The surface that this nanobody covered was built from helices, with a small hydrophobic patch bordered by glutamates and lysines. It belonged to a ComR tetratricopeptide domain-containing protein from Streptococcus. All the complexes described here were modeled, so both the structures and the binding outcomes are predictions rather than measurements.

The target sequence: MLKPINHQIIEESTNYQHKLVVYVFEAKYYLEVENDKEKVEELYEKAIAFAKMLNDDILVKYLKMEKENDLARF

The starting nanobody: QVQLQESGGGLVQAGGSLRLSCAASGSISKNHDVGWYRQAPGKQRELVAVITDTHDTYADSVKGRFTISRDNAKNTVYLQMDSLRPEDTAVYYCNAEGKGPGYEDYWGQGTQVTVSS

A model of the two together, with the target as the first chain:
């Protein structure tokens, strides 16, 4: 599992899609490597917020399903 | 059932501040996330800020100027809006979004914010 991308780079981006992808990747890292349920939930919720800012309802539903599935593994 | 009531909108000059409140009647505890959306005439409604149990997130257009916060004792969520610009002019809605399939979303009726130059 690759280490998460630097959050400072994320904060400098205005591309909601880029931020969304990075947050999902980071959530998977905390799921598989750190076993940190709170971080997994937090990072998915950030990704979902950016999907909403893109007005992508299909992606919002997909991410909510992924969040529920991953959180259930704890 | 939850009903949401926004307040605190009004007319303000550019550079000014307003604080919006979203008071909930009923329980929106850990089963809902609360967000503020806005809709300017002729535009799609857009998410401005959202607060959850673990974090808050902002649209880039308002980051550093707006702050979302929550007072659980009053069952109220706030949006502090500083350094307001004419482009912030919109109707602002609060939303309580259910975290899972068993929880319904709720919307307020909106409060008008108008920023004059």

Residues are numbered sequentially along each chain, without an antibody numbering scheme. At the start, the binder's CDR2 loop lay along target Glu42, Glu45, Lys46 and Ala49, while its framework Leu47 rested on target Lys52 and Met53. In CDR3, Glu97 formed salt bridges with target Lys52 and Lys64. A script chose the mutations, making each variant from the best design so far, called the working design.

The first variant, V50A+K99T, lowered computed binding. Val50 in CDR2 had only grazed target Ala49, and Lys99 in CDR3 had brushed target Glu41, Glu45 and Glu68. The variant could not be placed reliably on the target, and such light contacts did little to explain why.

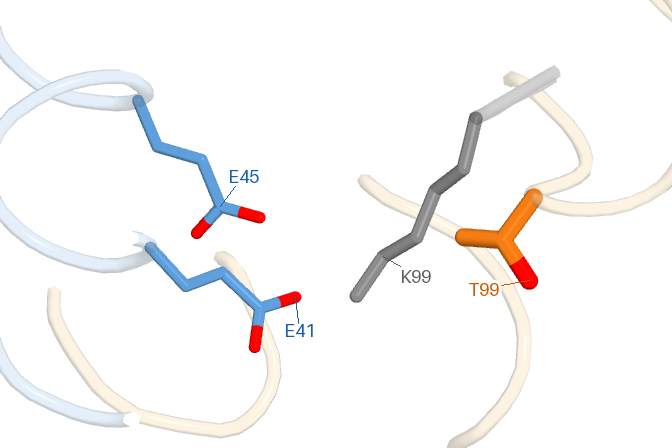
K99T overlaid on the earlier pose near target Glu41 and Glu45, with the old side chain in gray, the new one in orange and target residues in blue. Dashes in these pictures mark polar contacts in a single prediction; the text follows the consensus of the predictions, so the two can differ.

With T52V+D53G, computed binding went up, and this became the working design. Binder Thr52 had hydrogen-bonded to target Glu45. In a shifted pose, Val52 nestled against target Glu45, Ile48, Ala49 and Lys52, and binder Thr57 reached target Met53. Valine is about threonine's size but lacks its hydroxyl, which probably suited these carbon-rich surroundings. Gly53 hardly met the target, though its flexibility may also have helped.

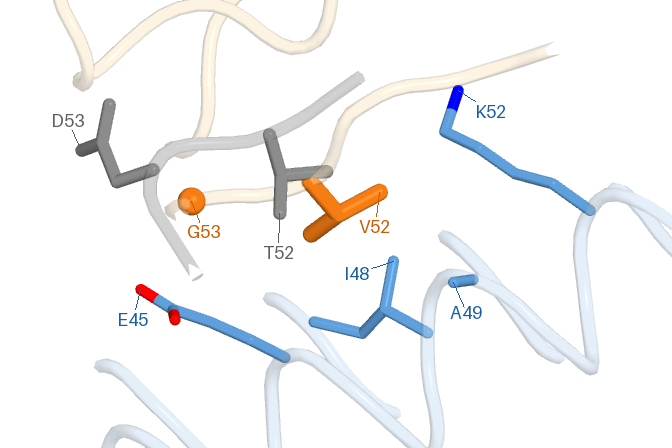
T52V+D53G with target Glu45, Ile48, Ala49 and Lys52, the old binder overlaid on the new pose.

Y58N+G98S was predicted to be tolerated, with no real change, and was not kept. Either side chain at binder position 58 only skimmed target Tyr16 and Met53. In CDR3, Ser98 lost the backbone hydrogen bond from Gly98 to target Lys64, perhaps offset by gains elsewhere, including one between binder Asp60 and target Tyr16.

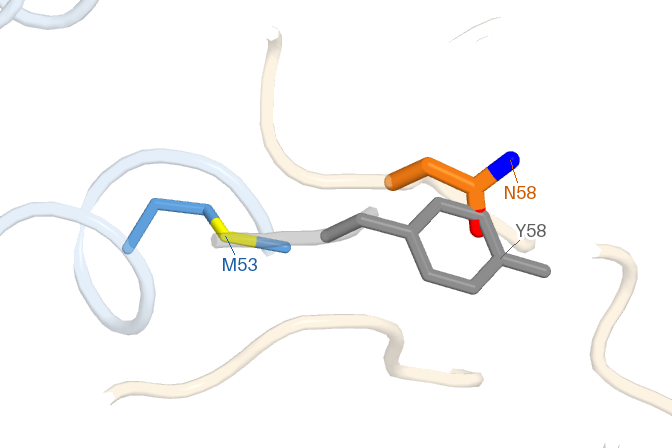
Y58N beside target Met53.

Y58K+Y103F was predicted to be damaging and gave no dependable model of the complex. Binder Tyr58 had been peripheral, but Tyr103 in CDR3 had leaned on target Lys61 and Lys64 and hydrogen-bonded to the Lys61 backbone. Either the hydroxyl lost at 103 or the charge added at 58 could have been responsible.

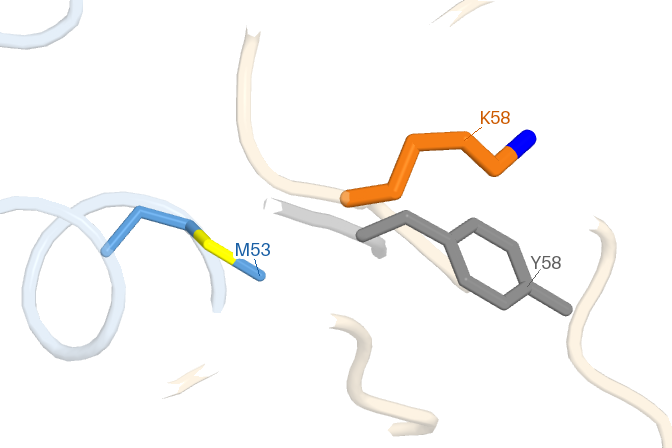
Y58K beside target Met53.

T54K+H55A raised computed binding sharply, and both mutations were carried forward. Where binder Thr54 had only brushed target Glu45, Lys54 made a backbone hydrogen bond to it. Ala55 sat against target Glu45 and Lys46, whereas the histidine had met only Lys46. Binder Val50 also settled onto target Ala49, and Asp60 onto target Thr14 and Tyr16. A positive charge near glutamates and a smaller neighbor may have seated CDR2 better, though neither mutation was tested alone.

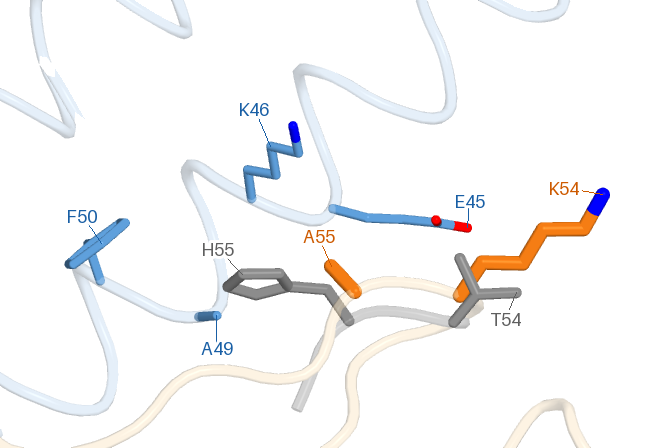
T54K+H55A with target Glu45, Lys46, Ala49 and Phe50.

A55W+Y58V left computed binding about level, so the working design stayed as it was. Trp55 lay against target Glu45 and Lys46 just as alanine had, suggesting that this position had room for bulk. Val58 remained marginal, while binder Thr57 lost contact with target Phe50 and Met53.

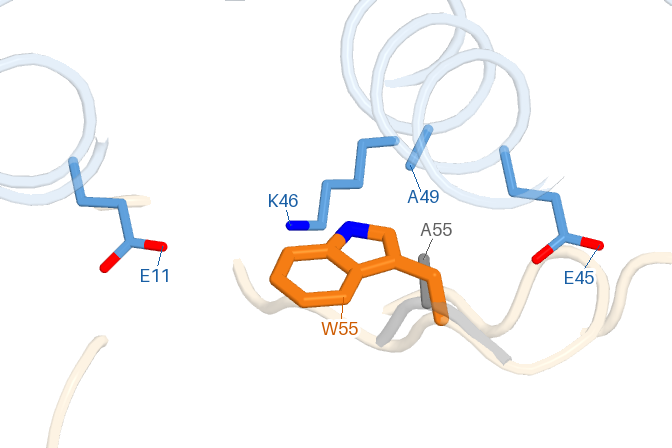
A55W with target Glu11, Glu45, Lys46 and Ala49.

Computed binding fell steeply with D33Y+Y58D. In the working design, Asp33 of CDR1 formed salt bridges with target Lys52 and Lys64. Tyr33 exchanged these for packing against target Glu45, Ile48 and Lys64 and a hydrogen bond to Lys67, while binder Lys54 and Ala55 lost their hold on target Glu45. The new contacts apparently could not replace the charge pairing, although Asp58, at the rim, may have shared the blame.

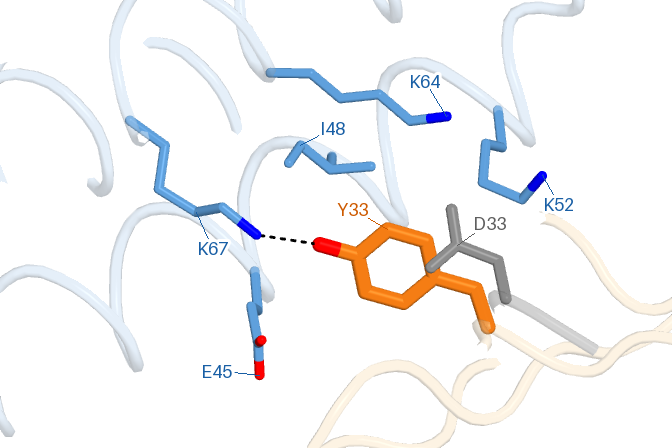
D33Y among target Glu45, Ile48, Lys52, Lys64 and Lys67.

A59T+E97M was predicted to be severely damaging, and no convincing binding mode emerged. Binder Ala59 had scarcely touched target Tyr16 and Met53. The likelier cause was at 97, where uncharged methionine could not reproduce the glutamate's salt bridges to target Lys52 and Lys64.

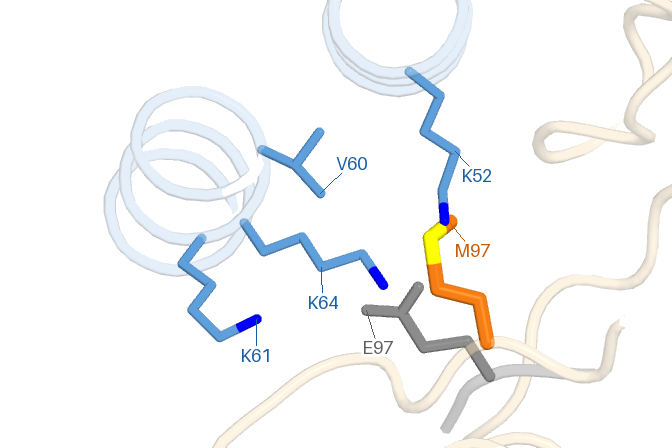
E97M overlaid on the earlier pose, with target Lys52, Val60, Lys61 and Lys64.

V50M+E97D sent computed binding far down. Asp97 kept both salt bridges, and Met50 added contact with target Lys52. However, binder Asp33 lost its own bridges to the two lysines and ended up near the like charge of target Glu45. The shorter acid, the longer hydrophobic side chain or both seemed to have disturbed the surrounding charge network.

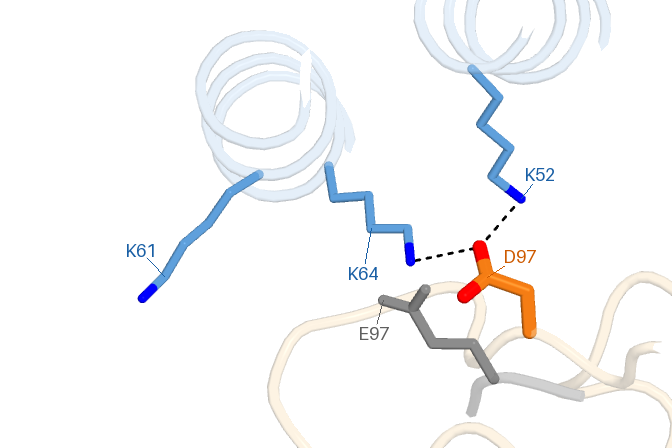
E97D with target Lys52, Lys61 and Lys64.

For V52L+T57N, the prediction was a large loss of binding, with no trustworthy pose. Binder Val52 had fitted among four target residues, and Thr57 had covered target Ala49, Phe50 and Met53. Leucine may have been too big for the first site, or asparagine too polar for the second.

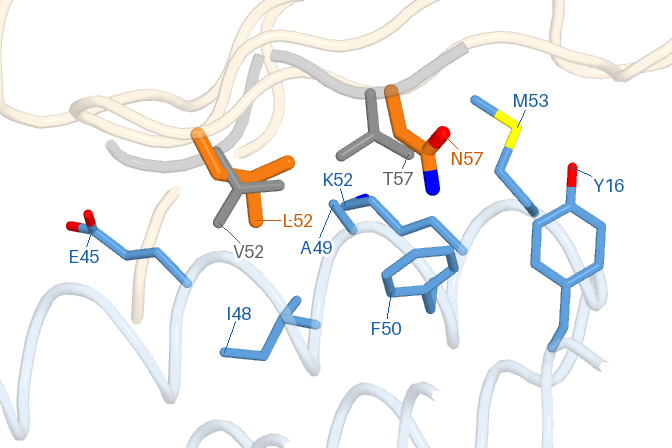
V52L+T57N with target Tyr16, Glu45, Ile48, Ala49, Phe50, Lys52 and Met53.

D33F+T57R also cut computed binding heavily and left the binder's placement uncertain. Phenylalanine removed an acid that had paired with target Lys52 and Lys64, while arginine brought a long, charged side chain to the hydrophobic patch. Either was a plausible cause.

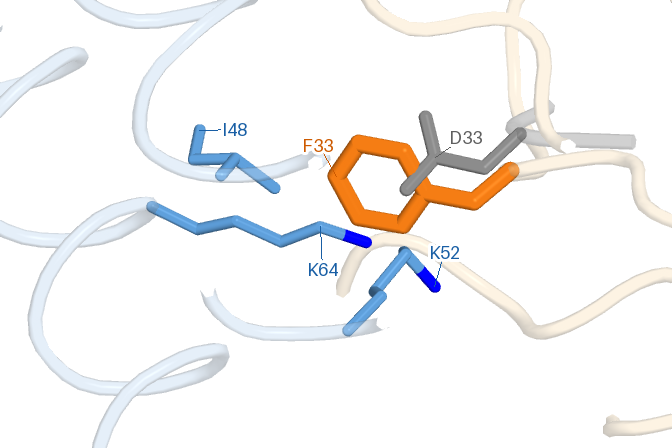
D33F overlaid on the earlier pose, with target Ile48, Lys52 and Lys64.

V50P+A55M was predicted to do major damage, and the complex could not be modeled with confidence. Binder Val50 had rested on target Ala49, and Ala55 on target Glu45 and Lys46. Since position 55 had accommodated tryptophan, suspicion fell on the proline, which restricts the backbone and removes an amide hydrogen.

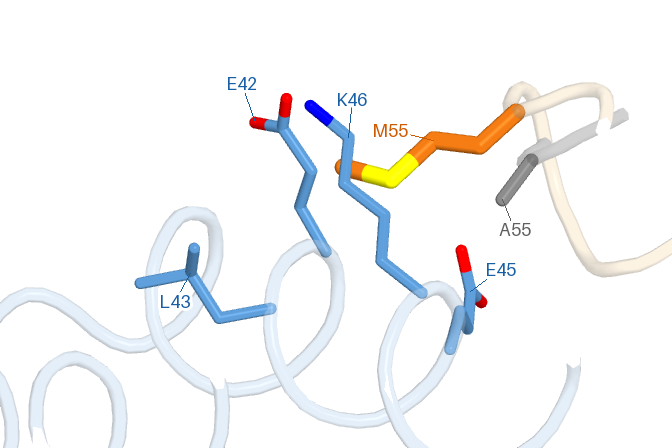
A55M overlaid on the earlier pose, with target Glu42, Leu43, Glu45 and Lys46.

With V52K+A59L, computed binding dropped sharply and no reliable pose remained. A lysine at binder position 52 would have had to fit beside target Ile48 and Ala49, close to the positive charge of target Lys52. That looked a poor match, although the larger side chain at peripheral position 59 could also have mattered.

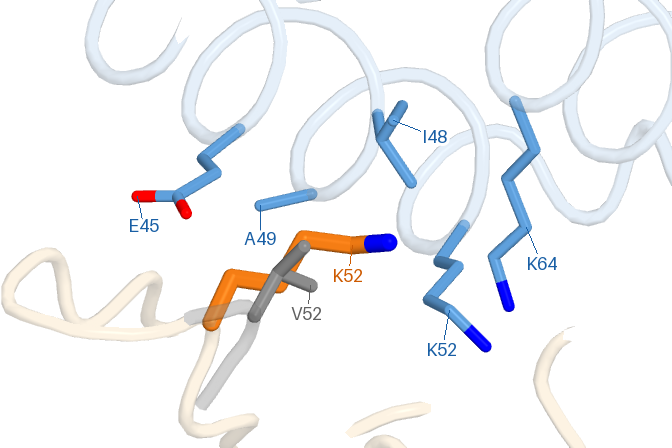
V52K overlaid on the earlier pose, with target Glu45, Ile48, Ala49, Lys52 and Lys64.

V52H+E97D was strongly damaging in the predictions. His52 met target Glu45 and Lys46, giving up the valine's contacts with target Ile48, Ala49 and Lys52. Asp97 again kept its salt bridges while binder Asp33 lost its pair and sat near target Glu45. Seeing this in both E97D variants suggested that the length of the acid at 97 helped to position Asp33.

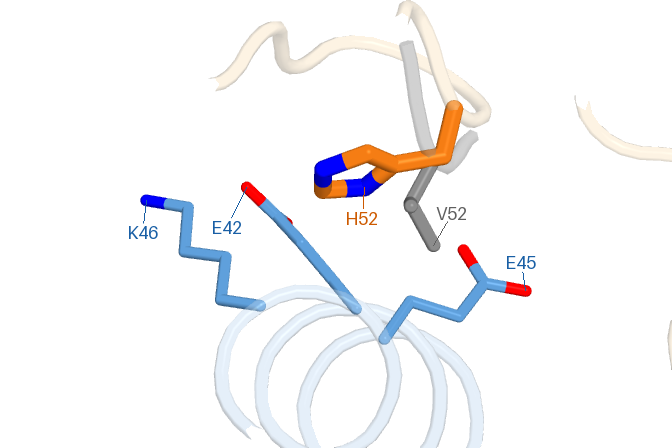
V52H with target Glu42, Glu45 and Lys46, the old binder overlaid on the new pose.

Y58K+E97L brought another large fall in computed binding, without a credible complex to inspect. Leucine took away the charge that binder Glu97 had offered to target Lys52 and Lys64. Y58K had also appeared in an earlier variant that fared poorly, so it could not be cleared.

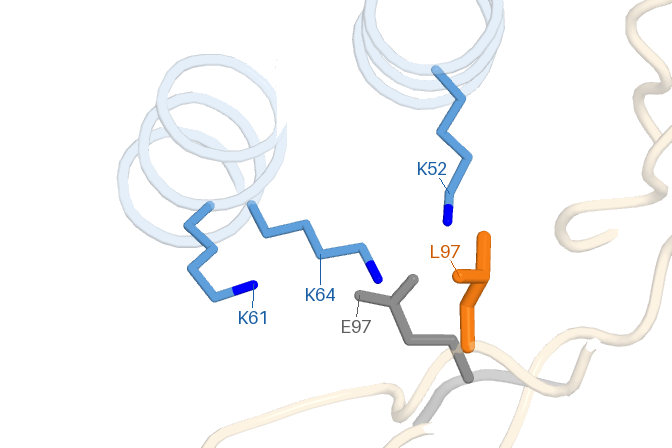
E97L overlaid on the earlier pose, with target Lys52, Lys61 and Lys64.

Computed binding went down with A59I+Y103F. Ile59 stayed at the fringe near target Tyr16 and Met53, and Phe103 pressed against target Lys61, which the tyrosine by then only grazed. Binder Asp60 lost its packing against target Tyr16, possibly nudged by its bulkier neighbor, but the contacts gave no clear explanation.

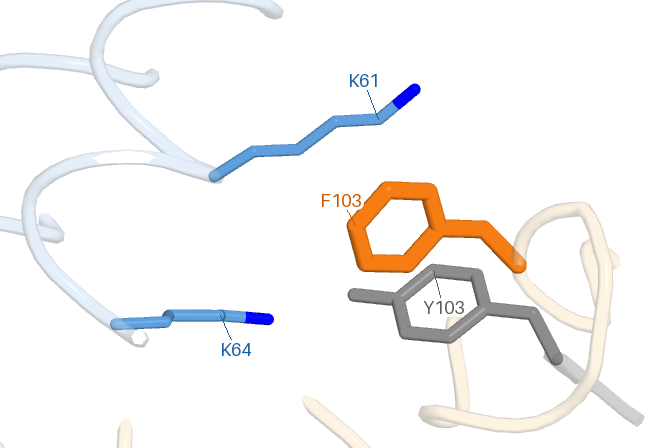
Y103F with target Lys61 and Lys64.

V50I+E97P reduced computed binding too. Ile50 reached target Lys52 as well as Ala49, but binder Val52 lost contact with that lysine, and Pro97 made no salt bridges. The drop was smaller than in the E97D variants, perhaps because binder Asp33 kept its bridges this time.

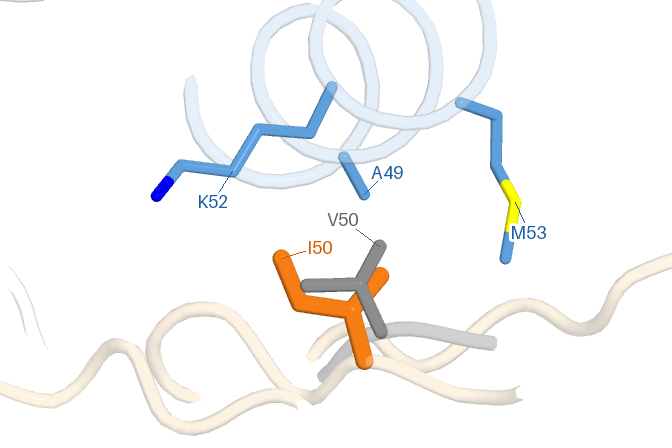
V50I with target Ala49, Lys52 and Met53.

V52H+A59Y was predicted to be highly damaging and yielded no well-defined pose. Histidine had already failed to reproduce the valine's fit against target Ile48 and Ala49, and it may have failed again here. The effect of a large ring at binder position 59 could not be separated from it.

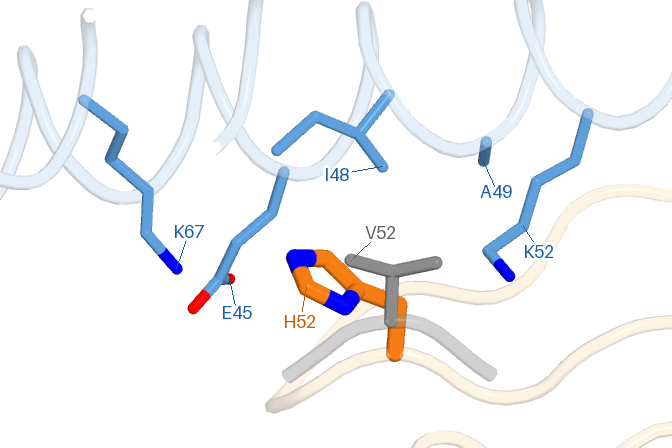
V52H overlaid on the earlier pose, with target Glu45, Ile48, Ala49, Lys52 and Lys67.

T57V+K99Q was predicted to be strongly advantageous and became the working design. Val57 covered target Ala49, Phe50 and Met53 as threonine had, but with a methyl group in place of the hydroxyl, which probably made it easier to bury. Gln99 gave up a salt bridge to target Glu68 and lightly touched target Lys64 and Lys67. Removing a positive charge near those lysines may have helped as well, so the gain belonged to the pair.

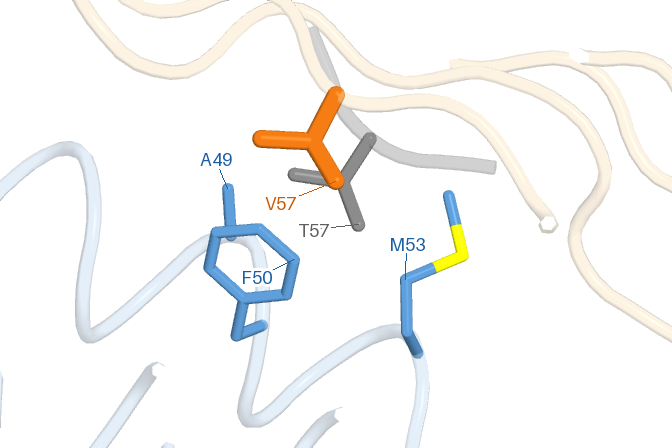
T57V with target Ala49, Phe50 and Met53.

That variant was the best overall, carrying T52V+D53G+T54K+H55A+T57V+K99Q, and its computed binding was far above that of the starting nanobody.

The final sequence: QVQLQESGGGLVQAGGSLRLSCAASGSISKNHDVGWYRQAPGKQRELVAVIVGKADVYADSVKGRFTISRDNAKNTVYLQMDSLRPEDTAVYYCNAEGQGPGYEDYWGQGTQVTVSS

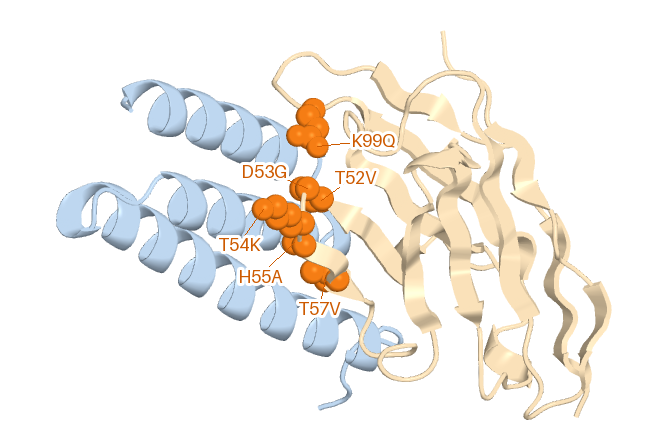
The whole final complex, with the target in pale blue, the binder in pale orange and the side chains that differ from the start as orange spheres.

Against this target, the predictions favored compact, nonpolar side chains over the patch formed by Ile48, Ala49, Phe50 and Met53. Valines at binder positions 52 and 57 filled that role, supported by Leu47 and Val50. Beside target Glu45 and Lys46, they favored a loop carrying Gly53, Lys54 and Ala55, with some room for bulk at 55. They also favored two acids, binder Asp33 and Glu97, both paired with target Lys52 and Lys64. At the edges, binder Asp60 hydrogen-bonded to target Asn15 and Tyr16, Gly98 to target Lys64, and Tyr103 rested on target Lys61.

The models argued against larger side chains at binder position 52, asparagine or arginine at 57, aromatic rings at 33, and every replacement tried for Glu97, even aspartate. Variants that altered Val50, Ala59 or Tyr103 also lost computed binding. Because mutations always came in pairs, these preferences remain inferences, but together they pointed to a binder that covers the hydrophobic patch snugly while keeping both acids on the target's lysines.